Minibinder design against a DUF2203 family protein

The target was a DUF2203 family protein from a Chloroflexota bacterium.

Target sequence: MPAVDDPSEKLFDKAGADTLLPRLRTLIRSLQEVAASGPAFEGRERLAHAGRSNGSPDAAASVFRAAAEIQAVLEKIAGTGAILRDLATGLCDFPAVREGRPVYLCWRLGEDEVGWWHPRDTGVAGREPL

Starting binder sequence: MEEELYAFLRFLESSPVSRSVAVEIARMILELFEEVFGPRDAPDRRLFEELERVAERLEREADR

The two are predicted to dock like this:
């Protein structure tokens, strides 16, 4: 395995990052739905299916399907070059350069466009309007 | 089936997302595992312990 050649550091401008937002919204919402509905929905379904002891193929298969589904979504997010920072808010950073300095463009669910940036050393707390 | 979950755990350890998100995902799977198999399901204890180990490792890395 080569040393970290930071290929996840695809550099973005605002327009490039904005083109990803429809995909990112879909992908992040998928993860949130698993987190939000899992125990309540799957708990009831699991009790119905797993009325037997552990070792039920259906029960084991449901866990493995969930893991595989999550992995596929995470791989798609990573493939965009965006960095998901927080699942609950959908906070994403996009590697960028501003005035010759490495920064992040910044966006979260509920925002219509990538409208913020911050220095890499201050994080989202220091974000400023583009 | 078990091999697929171990592959998922290795995928999380190489993390394509931030470490804090990887931790949240690992814990989400742990919760699902516990609800599906329950605490009484001793035959799956190795997988549960592995999930816990990976989650703890990712959590330590996120703090760095």
């Amino acid at each position: 395995m080569p040393a970290v050649d930071d290929p996840s550091e695809k550099l973005f401008d605002k327009a490039g990052a904005d083109t990803l937002l429809p995909r990112l919204r879909t992908l992040i919402r998928s993860l949130q739905e698993v987190a939000a509905s899992g125990p309540a929905f799957e708990g009831r379904e699991r009790l119905a299916h797993a009325g037997r002891s552990n070792g039920s193929p259906d029960a084991a298969a449901s866990v493995f399907r969930a893991a595989a589904e999550i992995q596929a979504v995470l791989e798609k997010i990573a493939g965009t070059g965006a960095i998901l920072r927080d699942l609950a808010t959908g906070l994403c950073d996009f590697p960028a350069v501003r005035e010759g300095r490495p920064v992040y463009l910044c966006w979260r669910l509920g925002e219509d466009e990538v409208g913020w940036w911050h220095p890499r050393d201050t994080g989202v707390a220091g974000r400023e309007p583009l | 089936m078990e091999e697929e979950l171990y592959a998922f755990l290795r995928f999380l350890e190489s993390s394509p997302v931030s470490r804090s998100v990887a931790v949240e995902i690992a814990r989400m799977i742990l919760e699902l595992f516990e609800e599906v198999f329950g605490p009484r399901d001793a035959p799956d204890r190795r997988l549960f312990e592995e999930l816990e180990r990976v989650a703890e490792r990712l959590e330590r890395e996120a703090d760095r």

Every structure and outcome here is a computed prediction about the interface, and none was measured.

Round 1 made p.Leu32Asn + p.Phe37Val in the binder. Leu32, in helix 2, had rested against target Glu42 and Val63, and Phe37, in the following loop, against target Ala60 and Val63. Predicted affinity was essentially unchanged, so the starting sequence remained the working design. Asn32 met target Ala40, Val37 kept only Ala60, and some contacts elsewhere lapsed. Neither large hydrophobic side chain seemed essential.

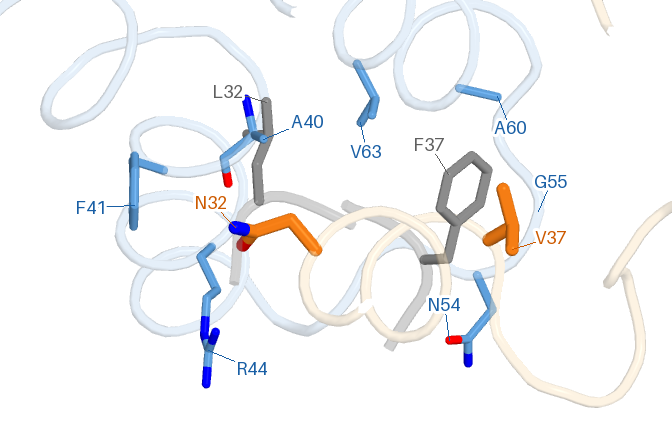
Binder changes p.Leu32Asn + p.Phe37Val, with old side chains in gray, new ones in orange, and target residues including Ala40, Ala60 and Val63 in blue. These views use one predicted model apiece and draw its polar contacts as dashes; the text goes by what most predictions agree on, which may be fewer bonds.

Round 2 tried p.Ile25Thr + p.Leu32Pro in helix 2, where Ile25 had touched target Ile70 and Leu74, and Leu32 target Glu42 and Val63. The pair came out level in the prediction and was not kept. Thr25 retained both partners, while Pro32 met target Phe41. Proline usually strains a helix, so this stretch appeared unusually tolerant.

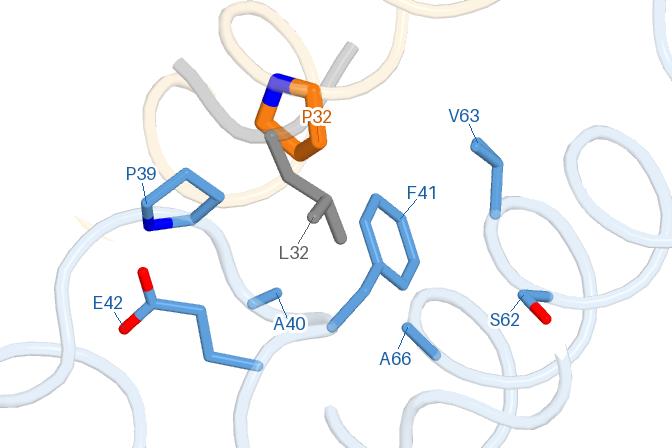
The p.Leu32Pro change, shown with target Phe41, Glu42 and Val63.

Round 3 introduced p.Pro16Arg in the loop after helix 1, where the proline had leaned on target Ala78. Predicted affinity was higher, and this became the working design. Arg16 also lay against Ala78 and formed no new salt bridge, so the contacts did not explain the gain. A less constrained loop, or a positive charge in the neighborhood of target Glu75, may have helped.

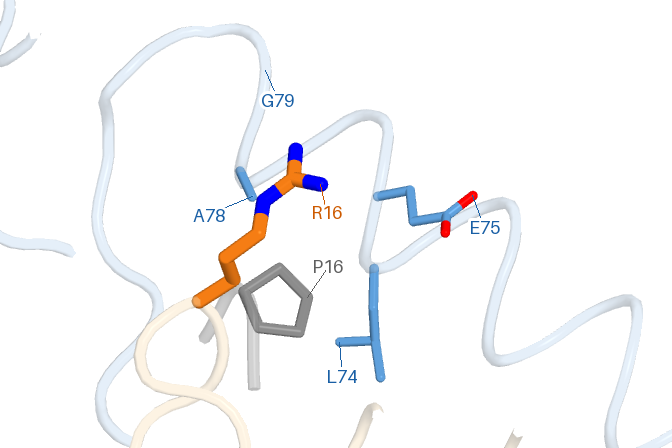
The p.Pro16Arg change beside target Glu75, Ala78 and Gly79.

Round 4 combined p.Phe8Lys + p.Val21Ser. Phe8, in helix 1, had covered target Ala67, Ile70 and Gln71, and Val21, in helix 2, had sat against the target strand at Leu84, Arg85 and Asp86. The calculation strongly disfavored the pair, which was dropped. The binder could no longer be placed reliably. Putting polar groups at two hydrophobic contact sites probably removed important packing, though the cost could not be divided between them.

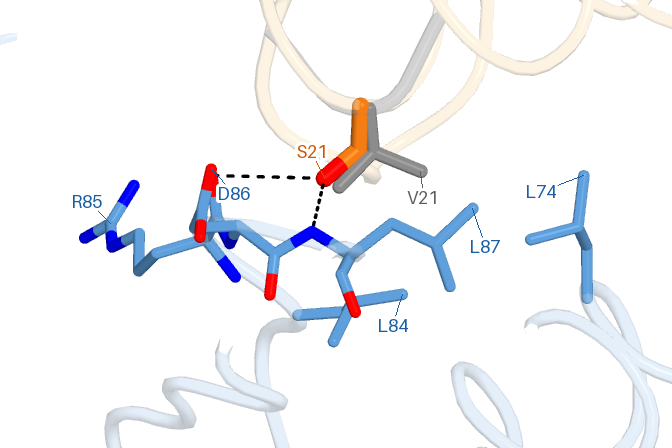
The p.Val21Ser change with target Leu84, Arg85 and Asp86.

Round 5 tested p.Leu12Tyr + p.Arg16Gln. Leu12, in helix 1, had only grazed target Leu74, and loop residue Arg16 had contacted target Ala78. The variant came out far behind in the prediction and was discarded. No dependable binding arrangement emerged. Tyrosine may have crowded the binder's own packing, and the benefit of arginine may have been lost, but neither change was isolated.

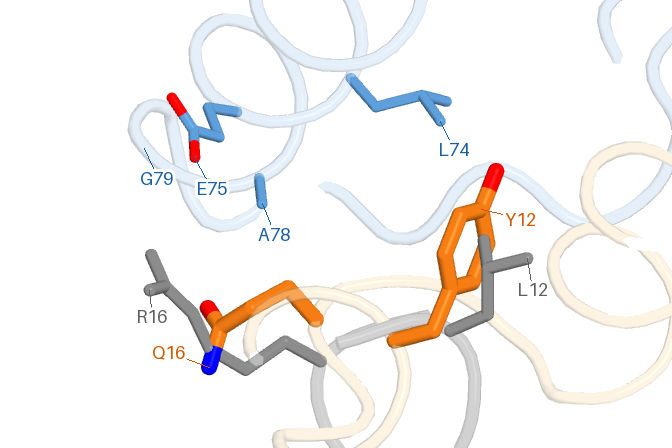
The p.Leu12Tyr + p.Arg16Gln changes near target Leu74 and Ala78.

Round 6 made p.Val21Ile + p.Glu35Phe in helix 2. Val21 had contacted target Leu84, Arg85 and Asp86, while Glu35 had just brushed target Arg44. Predicted affinity stayed about the same, and the working design stood. Ile21 additionally reached target Leu74 and Leu87, and Phe35 lay along Arg44. There seemed to be room for larger hydrophobic groups, but filling it brought no evident benefit.

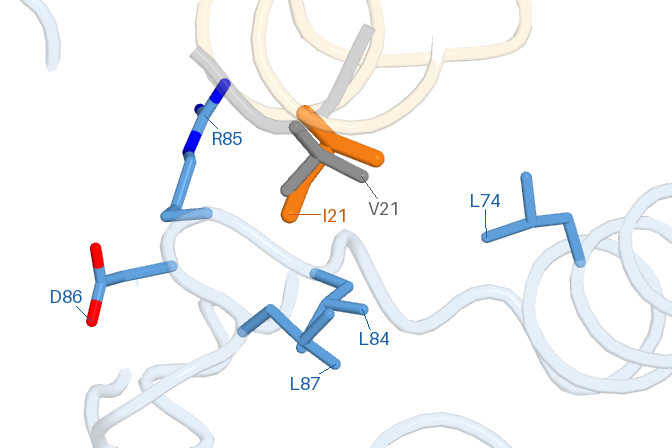
The p.Val21Ile change among target Leu74, Leu84, Arg85, Asp86 and Leu87.

Round 7 examined p.Met28Ile alone. This helix 2 methionine had touched target Ala35 and Ile70. The change was computed to be neutral and was not retained. Ile28 kept Ala35 but no longer reached Ile70, suggesting that methionine's extra length contributed little.

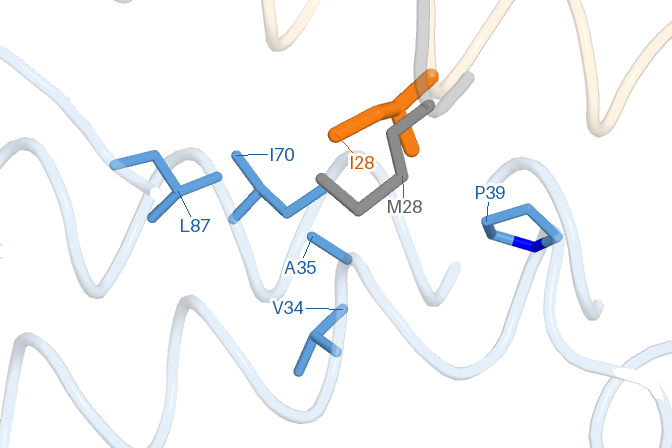
The p.Met28Ile change with target Val34, Ala35 and Ile70.

Round 8 placed p.Phe11Asp in helix 1, where the ring had lain across target Gln71, Leu74 and Glu75. It was predicted to destabilize the complex severely and was rejected. The binder's position on the target became uncertain. Aspartate probably failed to cover Leu74 while also bringing a negative charge toward Glu75.

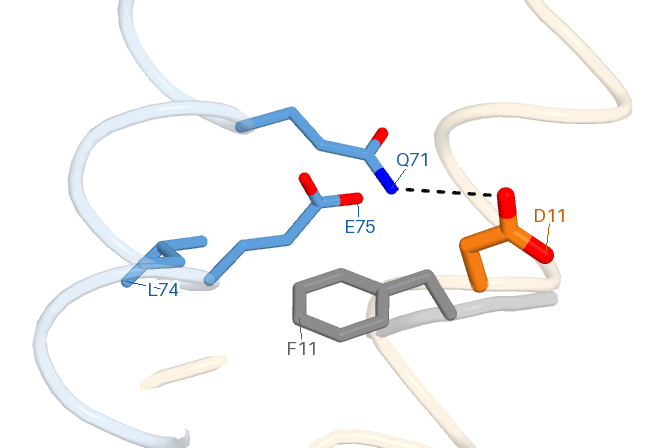
The p.Phe11Asp change facing target Gln71, Leu74 and Glu75.

Round 9 tried p.Val36Phe at the end of helix 2, where valine had met target Ala59 and Val63. The calculation showed no real preference, so valine stayed. Phe36 kept both contacts and added target Leu47. This site apparently accepted a ring without needing one.

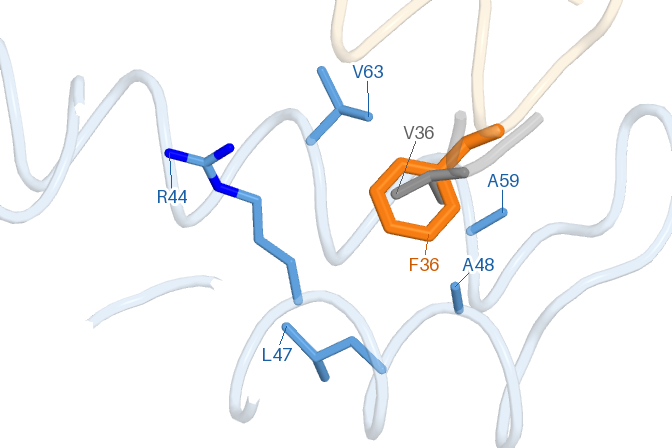
The p.Val36Phe change near target Leu47, Ala59 and Val63.

Round 10 paired p.Phe8Trp + p.Phe37Met. Phe8 had rested on target Ala67, Ile70 and Gln71, and loop residue Phe37 on target Ala60. Predicted affinity was lower, and the pair was set aside. The binder shifted on the target, with Trp8 hydrogen bonding to the Ala67 backbone but losing Ile70, and Met37 hardly reaching Ala60. The indole may have been too bulky to seat properly, although the loop change could also have contributed.

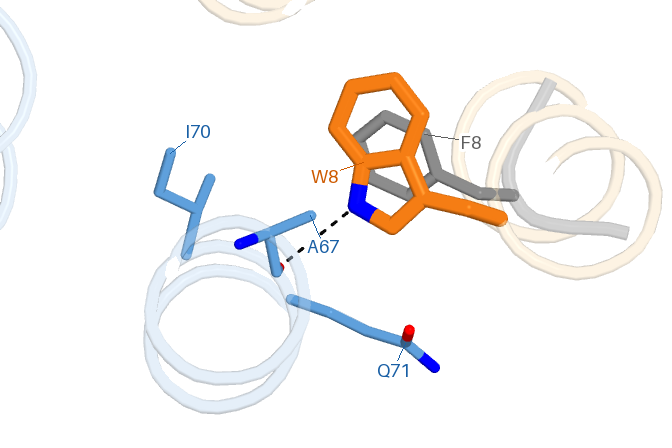
The p.Phe8Trp change against target Ala67, Ile70 and Gln71.

Round 11 replaced both helix 1 phenylalanines with p.Phe8Gln + p.Phe11Leu. Together they had covered target Ala67, Ile70, Gln71, Leu74 and Glu75. The combination was computed to be highly unfavorable and was not carried forward. It gave no trustworthy placement from which to read contacts. Losing both rings probably left too little nonpolar surface against this target helix.

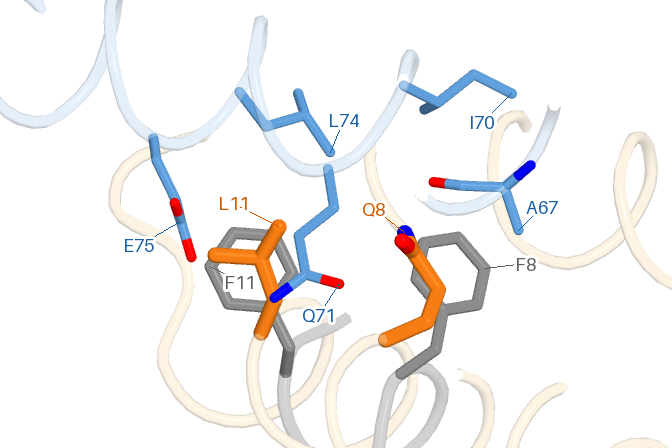
The p.Phe8Gln + p.Phe11Leu changes along target Ala67, Ile70, Gln71, Leu74 and Glu75.

Round 12 tested p.Phe8Ile, again removing the ring that faced target Ala67, Ile70 and Gln71. Predicted affinity hardly moved, and the working design kept phenylalanine. Ile8 held the same partners and added a backbone hydrogen bond with Gln71. The position therefore seemed to need a hydrophobic group of suitable size more than aromaticity itself.

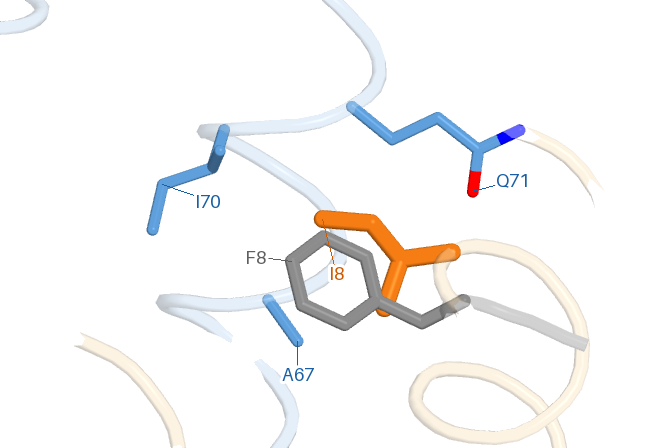
The p.Phe8Ile change with target Ala67, Ile70 and Gln71.

Round 13 made p.Phe11His at the helix 1 contact with target Gln71, Leu74 and Glu75. The variant was disfavored by the calculation and was dropped. Its binding geometry could not be assigned with confidence. Histidine is aromatic but smaller and more polar than phenylalanine, so a ring alone was apparently insufficient.

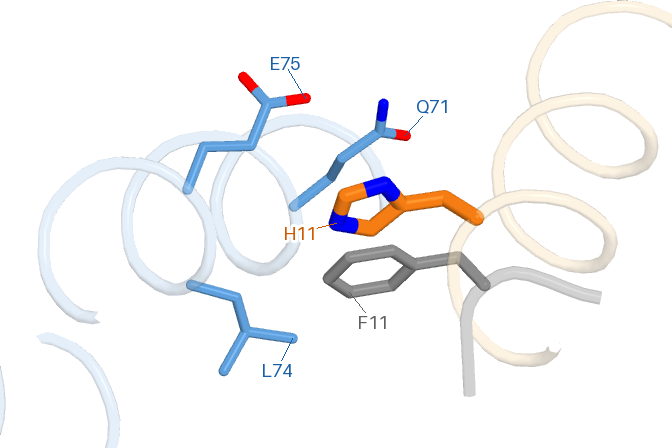
The p.Phe11His change beside target Gln71, Leu74 and Glu75.

Round 14 combined p.Glu4His + p.Phe37Val. Glu4, in helix 1, had made no persistent target contact, and loop residue Phe37 had touched target Ala60. The pair came out ahead in the prediction and joined Arg16 in the working design. His4 also lacked a steady partner, while Val37 met target Ala59. Elsewhere, binder Phe33 gained target Val63 and binder Leu47 gained target Phe64. A smaller loop residue may have let these groups settle closer. However, Val37 had brought no gain alongside Asn32 in round 1, and removing the charge at position 4 could also have mattered.

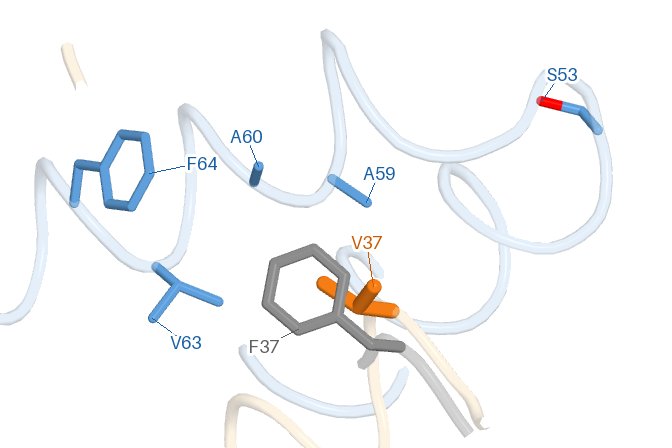
The p.Phe37Val change near target Ala59, Ala60, Val63 and Phe64.

Round 15 applied p.Met28Ile + p.Leu32Asn to helix 2. In the working design, Met28 had contacted target Ala35, and Leu32 target Arg44 and Val63. The pair was predicted to stabilize the complex, and both changes were kept. Ile28 stayed on Ala35 and Asn32 moved to target Pro39. The binder's own Pro39 gained target Asn54, while its Glu35 lost a salt bridge with Arg44. A small polar residue may have suited the target loop, but both changes had appeared in neutral rounds, so the gain probably depended on their pairing or on changes already adopted.

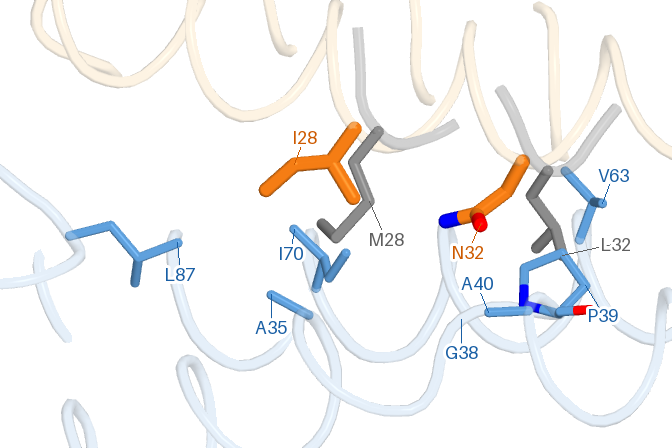
The p.Met28Ile + p.Leu32Asn changes with target Ala35, Pro39 and Val63.

Round 16 tried p.Ser18Gly + p.Glu24Asp. Loop residue Ser18 had hydrogen bonded to the backbone of target Leu84. Glu24, in helix 2, had touched target Leu87 and sat near the similarly charged Asp86. Predicted affinity was much lower, and neither change was kept. Gly18 only skimmed Leu84, and binder Ser20 lost its hydrogen bond to the target Arg85 backbone. Asp24 gave up Leu87 yet stayed close to Asp86. The pair probably loosened the hold on the target strand without relieving the repulsion.

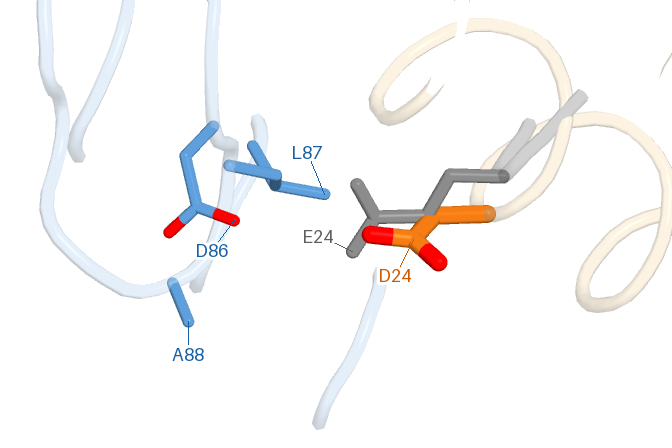
The p.Glu24Asp change beside target Asp86, Leu87 and Ala88.

Round 17 tested p.Phe11Leu by itself, replacing the ring over target Gln71, Leu74 and Glu75. It fell far behind in the prediction and was rejected. Leu11 touched the same residues, although binder Leu5 lost target Phe64 and binder Pro39 lost target Asn54. Hydrophobicity alone seemed inadequate, perhaps because a branched side chain could not reproduce the broad, flat face of the ring.

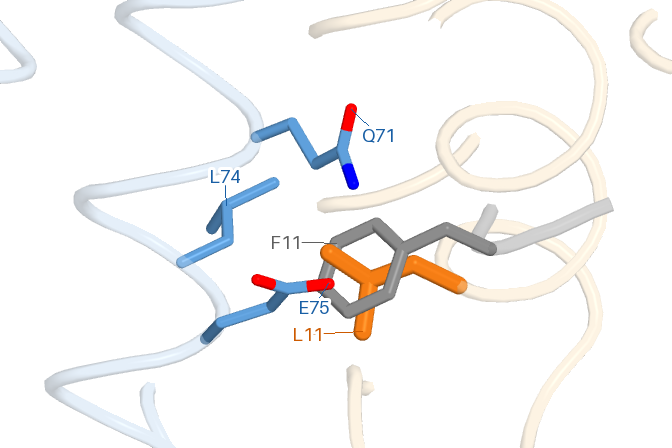
The p.Phe11Leu change against target Gln71, Leu74 and Glu75.

Round 18 made p.Phe11Leu + p.Ser15Gly. Phe11 had covered target Gln71, Leu74 and Glu75, whereas loop residue Ser15 had no lasting target contact. The pair was strongly disfavored by the calculation, leaving the working design unchanged. Leu11 again kept those partners, and Gly15 found none. Any added loop flexibility apparently did not compensate for the missing ring.

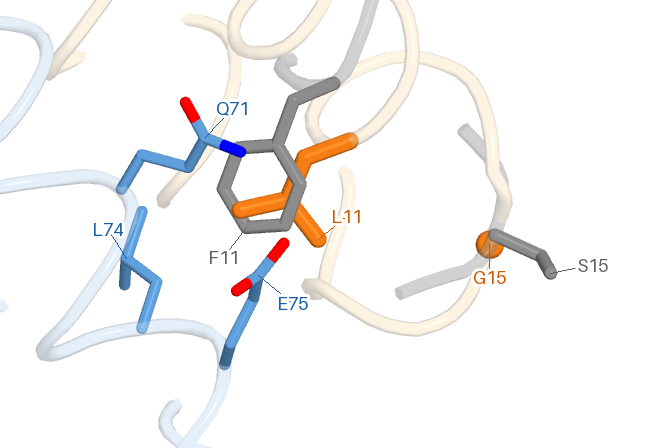
The p.Phe11Leu + p.Ser15Gly changes, shown with target Gln71, Leu74 and Glu75.

The best design was the one from round 15, carrying p.Glu4His + p.Pro16Arg + p.Met28Ile + p.Leu32Asn + p.Phe37Val. Its predicted affinity was much higher than that of the starting binder, and its interface was modelled with confidence.

Final binder sequence: MEEHLYAFLRFLESSRVSRSVAVEIARIILENFEEVVGPRDAPDRRLFEELERVAERLEREADR

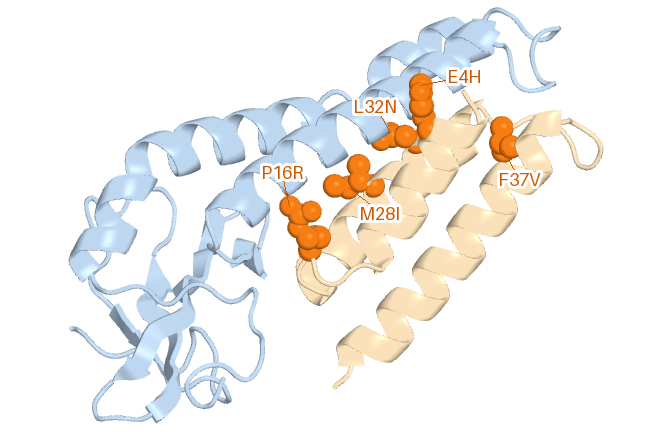
The whole final complex, with the target in pale blue, the binder in pale orange, and side chains that differ from the start as orange spheres.

The predictions favored a binder that laid a hydrophobic face along the target helix from Ala59 to Glu75. Binder position 11 was the most clearly demanding, with phenylalanine preferred over aspartate, histidine and leucine. Position 8 accepted phenylalanine or isoleucine, whereas lysine, glutamine and tryptophan appeared only in disfavored pairs. Binder Met1, Leu5, Phe33 and Leu47 gathered around target Phe64, and binder Ile25 and Ile29 covered target Ile70 and Ala67.

At the target strand, the favored design used binder Ser18 and Ser20 to hydrogen bond to the backbone of Leu84 and Arg85, with an aliphatic residue at binder position 21 and Glu24 reaching target Leu87. Evidence here came from paired changes, which argued for caution with glycine at 18, serine at 21 and aspartate at 24.

Elsewhere on the binder, the calculation favored arginine over proline at 16 and, in combination, histidine at 4 with valine at 37, and isoleucine at 28 with asparagine at 32. Extra aromatic bulk at 35 or 36 offered no predicted advantage. Above all, the predictions favored preserving the ring at 11, the nonpolar packing at 8 and 21, and the hydrogen bonds to the target strand.